Editing a minibinder against a DUF1211 domain-containing protein

The target is a DUF1211 domain-containing protein from Verrucomicrobiota.

Target sequence: MSDQNDKPLVSKAGIGFDLVLASLFFLFMREVLAGHVPSEDPTAITVVSTMSSIAMTGIFWIATNMLRVTWVDYSRNRDRK

Starting binder sequence: SKLRKKIIKLQKINFKLLKKLIKKAIKLFKAFPTFKKLAEEVGVEDVEEELFITAFSMNFDIFIDIGKAAKVLMELQELLEEEAAAEEEDN

Computed backbone of the complex, before any changes:
Amino acid sequence: MSDQNDKPLVSKAGIGFDLVLASLFFLFMREVLAGHVPSEDPTAITVVSTMSSIAMTGIFWIATNMLRVTWVDYSRNRDRK
Amino acid sequence: SKLRKKIIKLQKINFKLLKKLIKKAIKLFKAFPTFKKLAEEVGVEDVEEELFITAFSMNFDIFIDIGKAAKVLMELQELLEEEAAAEEEDN
Repeated sequence: MSDQNDKPLVSKAGIGFDLVLASLFFLFMREVLAGHVPSEDPTAITVVSTMSSIAMTGIFWIATNMLRVTWVDYSRNRDRK
Repeated sequence: SKLRKKIIKLQKINFKLLKKLIKKAIKLFKAFPTFKKLAEEVGVEDVEEELFITAFSMNFDIFIDIGKAAKVLMELQELLEEEAAAEEEDN
């Protein structure tokens, strides 16, 4: 059993998982936002929806990483006490 | 300890930044339906330029705040790893 519990806050598996989730969120949000762009120009729809989806994906990334960091800190502090 | 106090301070700052980001994301998302309704009433051409300007401005503002939150998050991660390393040495 090679489950060393040396869980650094940043790991290769965690980074990969974050990238997969972020990619899925980006694609989903872009499709949702594209339906709300009031334009008939495909280029305008793509630019506005993609730009907005990137911003929302960035917020998603921040939120997931903050939750992970908080969870790790909570677990470490619980064990100290 | 000094390190623990700094970590708690950064955690508070990071959550405050996240709340600000979420509020701005909701505002951005709500702007699209508003422009869509207006375009149905007065015509797409009359609102398209304002949509572009508003979307760009709101997204740029969000990108700046994302950068601030990412910087704080990276520093927090470094301090937590530093704290963990110090505790292992103490054993």

Every structure and binding outcome here comes from computation, and none is measured.

Design 1 applies Lys36Arg in the starting binder's first helix and Val44Pro in its second. How does it compare?

Result: Computed binding holds steady, so the start remains the incumbent. Lys36 only grazes the target's loop residue Pro38, whereas the longer arginine rests against it and hydrogen-bonds to the backbone of target Gly35 and His36. Pro44 gives up valine's faint contact with target Pro38 and Ser39.

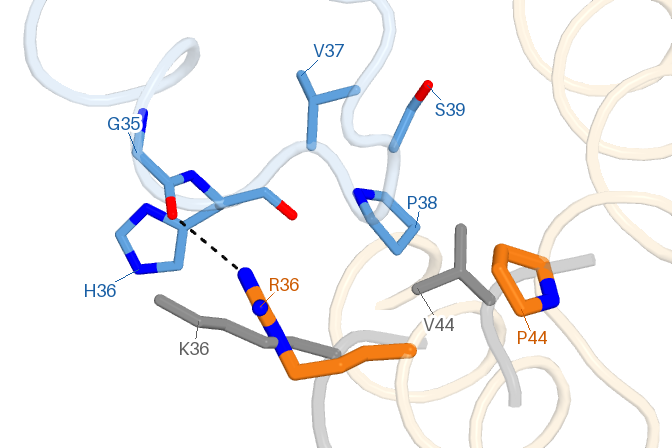
Lys36Arg and Val44Pro near target Gly35 to Ser39, with old side chains gray, new ones orange and target residues blue. Each close-up shows one of several predicted models, with close polar atoms joined by dashes; the description keeps to bonds found in a majority of the models.

Design 2 pairs Gln11Leu with Lys36Arg. What happens?

Result: The pair is predicted to be tolerated, without gain. Leucine cannot make Gln11's hydrogen bond to target Asp73, and only brushes it and Thr70. Arg36 again reaches the target's Gly35 backbone and Pro38. The bond at position 11 looks dispensable, unless arginine offsets its loss.

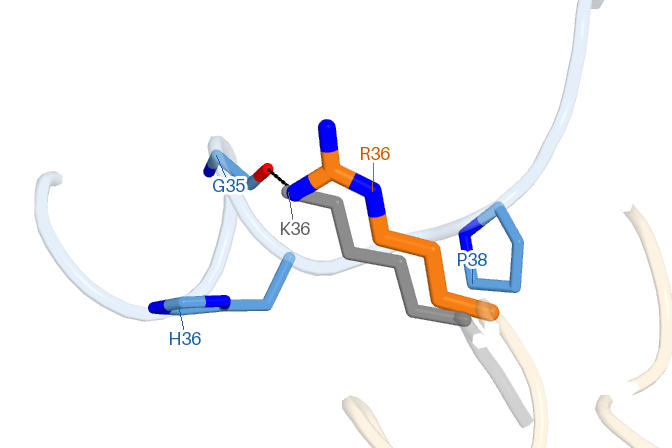
Lys36Arg beside target Gly35, His36 and Pro38.

What follows from Ala25Gly with Lys36Arg in design 3?

Result: Predicted affinity is essentially unchanged. Like alanine, Gly25 lies at the edge of contact with target Met56 and Ile59, so the missing methyl group probably contributed little. Arg36 rests on target Pro38, this time without hydrogen bonds.

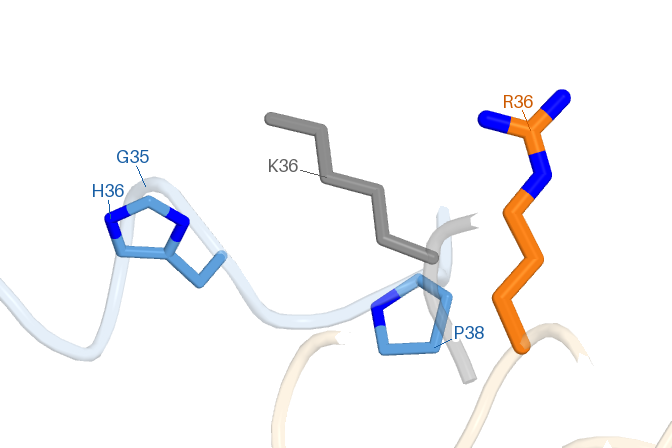
Lys36Arg with target Gly35, His36 and Pro38.

Design 4 combines Lys16Gly and Lys36Arg. How does it fare?

Result: It matches the incumbent in silico. Position 16, in the first helix, makes no lasting target contact with either residue, and Arg36 simply leans on target Pro38. Glycine tends to destabilize helices, but no cost shows here.

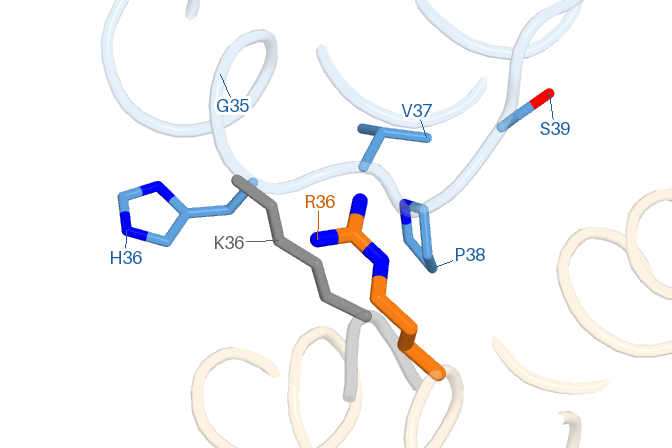
Lys36Arg near target Gly35 to Ser39.

Design 5 makes Lys23Arg and Phe32Leu, both in the first helix. What is the effect?

Result: Computed binding stays level. Position 23 remains clear of the target. The Phe32 ring spans target Leu33, His36, Val37 and Val48, while the smaller leucine keeps only Val48. A hydrophobic side chain seems sufficient here even with less reach.

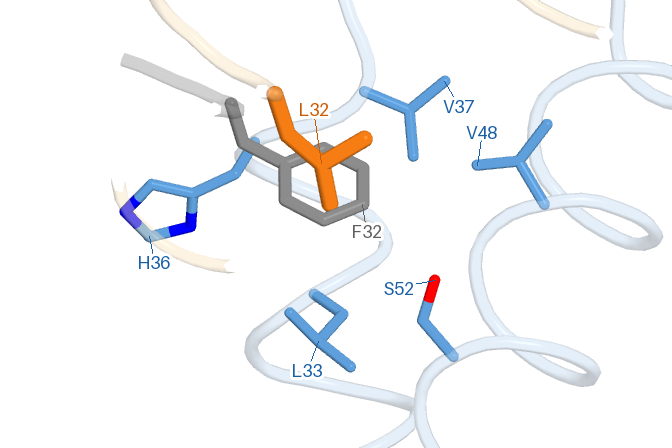
Phe32Leu among target Leu33, His36, Val37, Val48 and Ser52.

How does design 6 do with Phe35Tyr and Ala70Gly?

Result: These edits are predicted to be neutral. Tyrosine, like phenylalanine, just skims target Pro38. Ala70, in the second helix, is marginally in touch with target Trp61 and Ile62, and glycine with Ile62 alone. Neither position has much contact to lose.

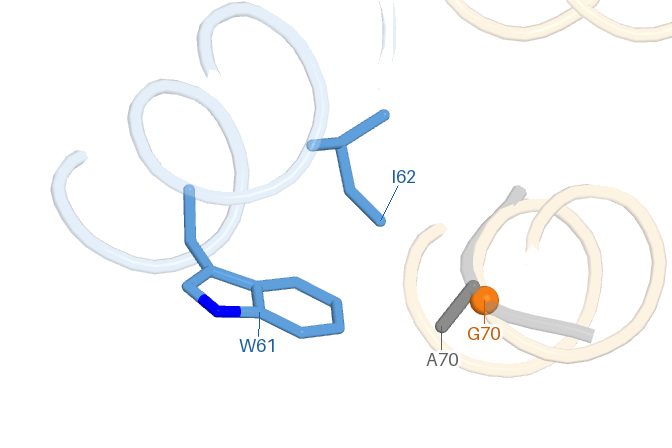
Ala70Gly opposite target Trp61 and Ile62.

Design 7 introduces Ala70Gln and Asp90His. How does it compare?

Result: Predicted affinity increases, and this design becomes the incumbent, carrying both edits forward. Glutamine spans a gap that alanine leaves open, lying against target Ile62 and hydrogen-bonding to Trp61. Position 90, near the binder's end, makes no stable contact either way. Gln70 is the likelier cause, though the edits are not tested apart.

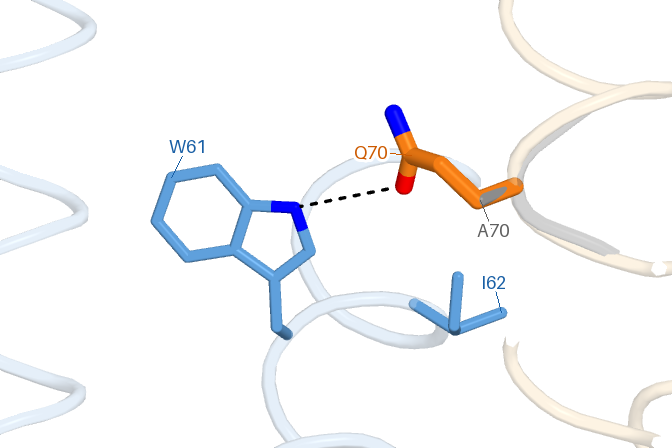
Ala70Gln opposite target Trp61 and Ile62.

What do Leu18Ala and Phe56Met do in design 8?

Result: Computed binding hardly moves. Leu18 covers target Ala63 and Met66, while alanine retains only Met66. Binder Met56 takes over the ring's contact with target Met51, as suits a flexible hydrophobic side chain. Binder Gln70 also loses its hydrogen bond to Trp61, so that bond may not be essential.

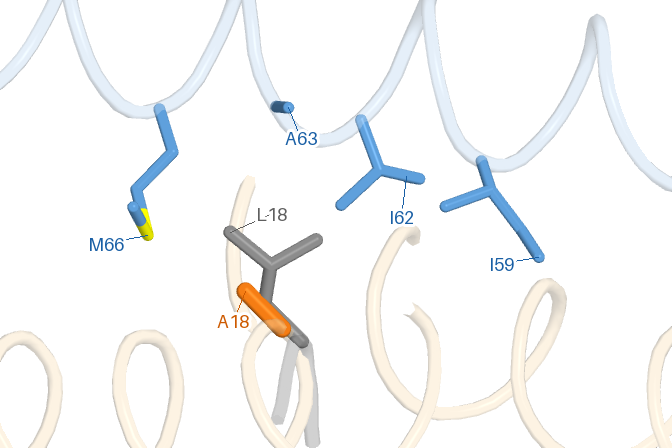
Leu18Ala near target Ile59, Ile62, Ala63 and Met66.

Design 9 brings together Phe35Leu and Val44Pro. What happens?

Result: It outperforms the incumbent in silico and replaces it, so both edits stay. Leu35 grazes target Pro38 as phenylalanine does, and Pro44 drops valine's faint contacts. Nearby, binder Leu51 gains contact with target Val37, which may reflect better seating against this loop. The edited residues' own contacts do not explain the gain, and Val44Pro brings none alongside a different edit in design 1.

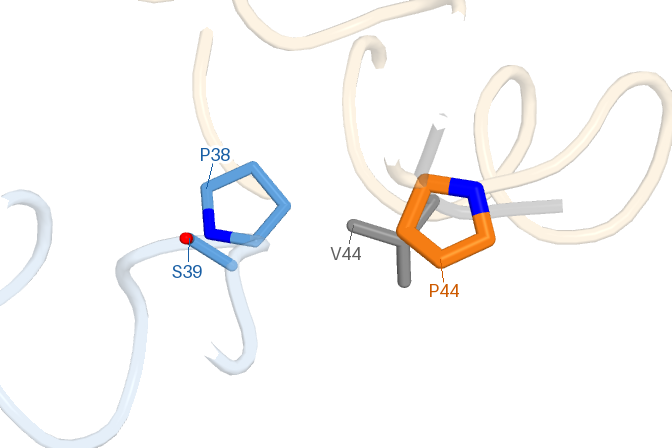
Val44Pro near target Pro38 and Ser39.

Design 10 changes the first helix with Gln11Asn and Leu21Trp. What is the outcome?

Result: Computed binding goes down sharply, and design 9 stays. The shorter Asn11 hydrogen-bonds to target Thr70 instead of Asp73. Trp21 sits on target Ile59 as leucine does, but binder Leu28, Leu51 and Ala55 lose contacts with target Met56, Val37 and Val48, respectively. Since design 2 tolerates losing the Asp73 bond, the likelier culprit is the bulky tryptophan disturbing the fit.

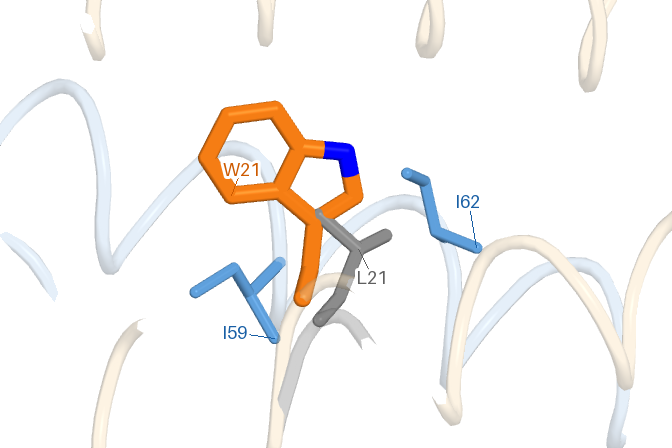
Leu21Trp beside target Ile59 and Ile62.

Design 11 applies Lys16Gly and Lys36Arg to this incumbent. How does it fare?

Result: Predicted affinity is about the same. Position 16 still stays off the target. Arg36 keeps the contact lysine now has with target Pro38 and adds hydrogen bonds to the backbone of His36 and Val37. These probably compete with water, which would limit their worth.

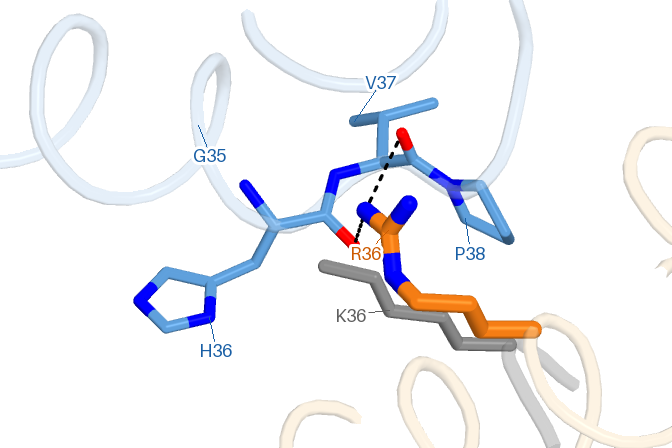
Lys36Arg alongside target Gly35 to Pro38.

What comes of Phe52Leu and Asn59Lys, both in the second helix, in design 12?

Result: The pair is predicted to be severely damaging and is dropped. Phe52 lies on target Ala44 and Val48, whereas leucine scarcely reaches Val48. Lys59 preserves asparagine's contacts with target Met51 and Ser52, including the hydrogen bond to Ser52, but puts a long, charged side chain in largely hydrophobic surroundings. Lost packing, a poorly hydrated charge or both could be responsible.

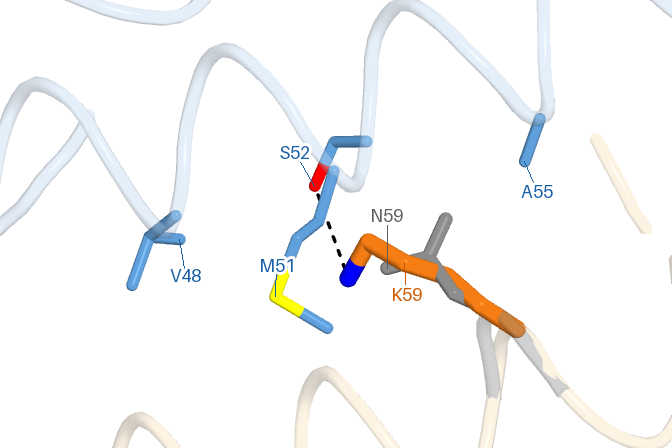
Asn59Lys among target Val48, Met51, Ser52 and Ala55.

Design 13 makes Leu17Asp and Pro33Asp in the first helix. How does it compare?

Result: These edits are predicted to boost binding, and both pass into the new incumbent. Neither position holds a target contact before or after, and binder Phe29 even loses its contact with target Met56, so contacts do not explain the gain. Replacing a helix-bending proline or making the surface more polar might favor the binder's own fold, but that is conjecture.

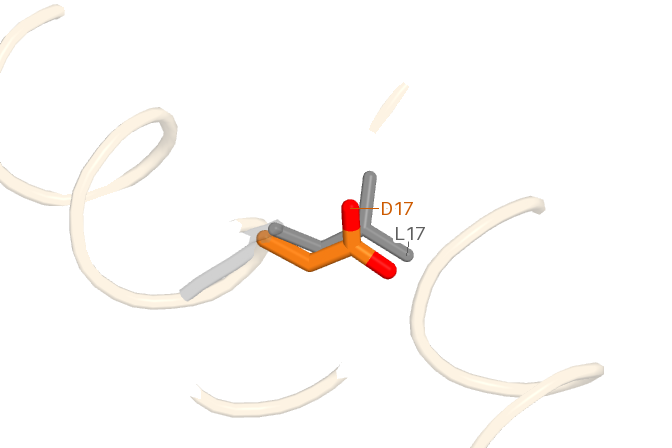
Leu17Asp, with no target residue close enough to be drawn.

Design 14 alters the second helix with Leu51Ala and Leu80Trp. What is the effect?

Result: It underperforms by a wide margin in silico, leaving design 13 in place. Leu51 bridges target Val37, Pro38 and Val48, while alanine reaches only Pro38. Trp80 spreads over target Val69, Val72 and Asp73 but lacks Leu80's backbone hydrogen bond to target Arg76, and binder Glu81 loses its salt bridge to that arginine. A gap at one site and crowding at the other are both plausible causes.

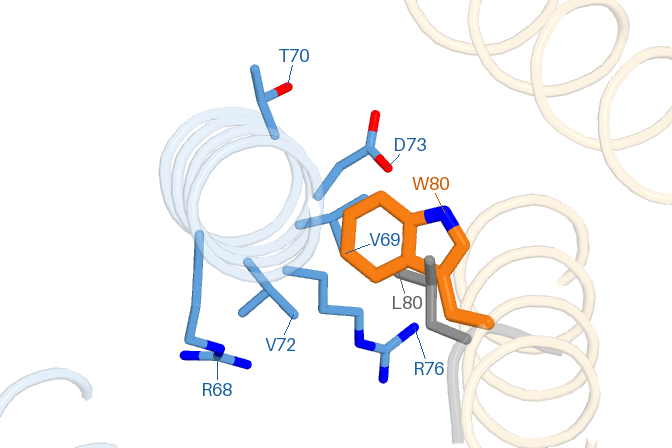
Leu80Trp near target Arg68, Val69, Thr70, Val72, Asp73 and Arg76.

How does design 15 do with Phe32Leu and Lys36Arg?

Result: Computed binding shows no clear shift. Leu32 keeps target His36 but lets go of Leu33 and Val48. Arg36 stays on target Pro38 without the hydrogen bond lysine now makes to the Gly35 backbone. As in design 5, the ring at position 32 appears optional.

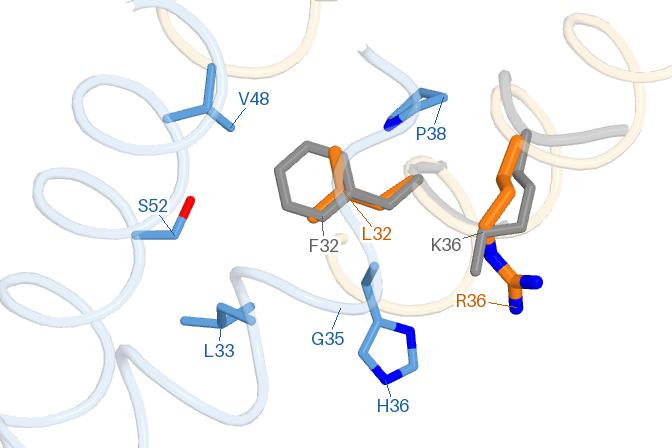
Phe32Leu and Lys36Arg near target Leu33, Gly35, His36, Pro38, Val48 and Ser52.

Design 16 pairs Leu28Asn with Asn59Tyr. What happens?

Result: Predicted affinity decreases steeply, and the incumbent stays. Leu28 presses against target Met56, which the polar asparagine hardly reaches. Tyr59 retains target Met51 but loses both the packing and the hydrogen bond with Ser52. Either edit could be to blame. Together with design 12, where the bond survives, this suggests that position 59 may need a compact side chain.

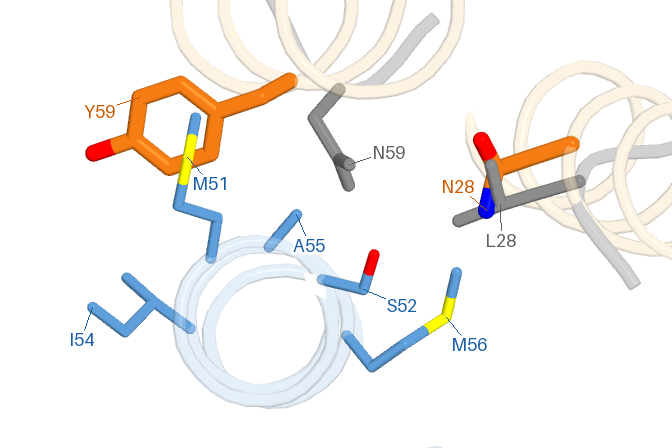
Asn59Tyr and Leu28Asn around target Met51, Ser52, Ile54, Ala55 and Met56.

What follows from Lys36Arg and Asp46Ala in design 17?

Result: The design ties with the incumbent in silico. Arg36 shifts from target Pro38 onto His36 and hydrogen-bonds to the backbone of both Gly35 and His36. Position 46 has no lasting target contact either way. Arginine's changing arrangement across designs suggests a mobile side chain at the interface's edge.

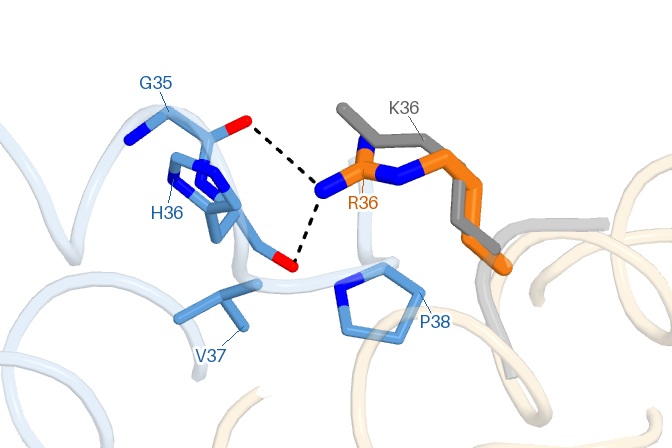
Lys36Arg next to target Gly35 to Pro38.

Design 18 makes Ile7Val in the first helix and Phe60Ala in the second. How does it fare?

Result: Both edits together are predicted to be tolerated, with no advantage. Neither position engages the target steadily before or after, which probably explains why even removing a whole ring matters so little.

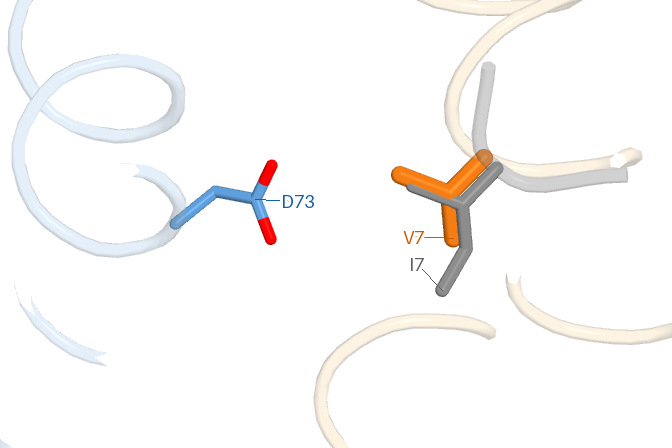
Ile7Val near target Asp73.

The best design overall is design 13, which carries Leu17Asp, Pro33Asp, Phe35Leu, Val44Pro, Ala70Gln and Asp90His. Its predicted binding is far better than the start's, and its interface is modelled with confidence.

Final binder sequence: SKLRKKIIKLQKINFKDLKKLIKKAIKLFKAFDTLKKLAEEVGPEDVEEELFITAFSMNFDIFIDIGKAQKVLMELQELLEEEAAAEEEHN

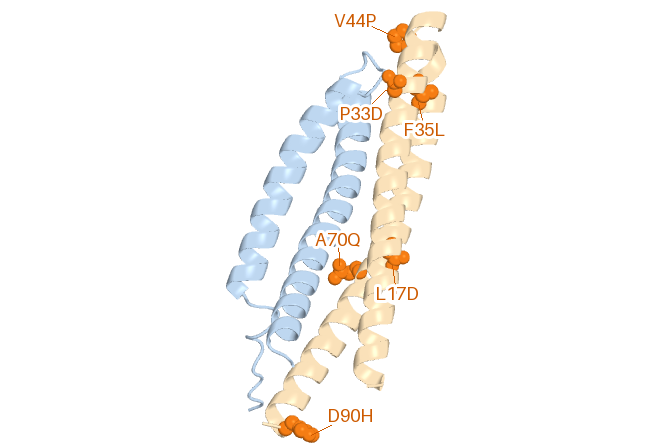
The whole final complex, with the target pale blue, the binder pale orange and side chains that differ from the start as orange spheres.

The predictions favor a long, mostly hydrophobic face formed by both binder helices. At one end, binder Leu51 and Phe52 cover target Val37, Pro38, Ala44 and Val48, and both appear to need their bulk. In the middle, binder Leu21 and Leu28 supply medium-sized hydrophobic side chains for target Ile59 and Met56, while the compact, neutral Asn59 meets target Ser52. Binder Gln70 offers the reach to touch target Ile62, though its bond to Trp61 does not persist in the final model. At the other end, binder Leu80 sits by target Asp73, and binder Glu81, Glu83 and Glu87 pair with target Arg76 and Arg80. Binder Phe29, Ile62, Phe63, Ile66 and Leu73 also line the interface but are never edited.

The predictions leave room for smaller hydrophobic residues at binder positions 18, 32 and 56, give arginine no edge over lysine at 36, and show that edits with little direct contact can help. They argue against tryptophan at 21 or 80, shrinking 51 or 52, asparagine at 28, and lysine or tyrosine at 59, although each of these warnings rests on a pair of edits made together.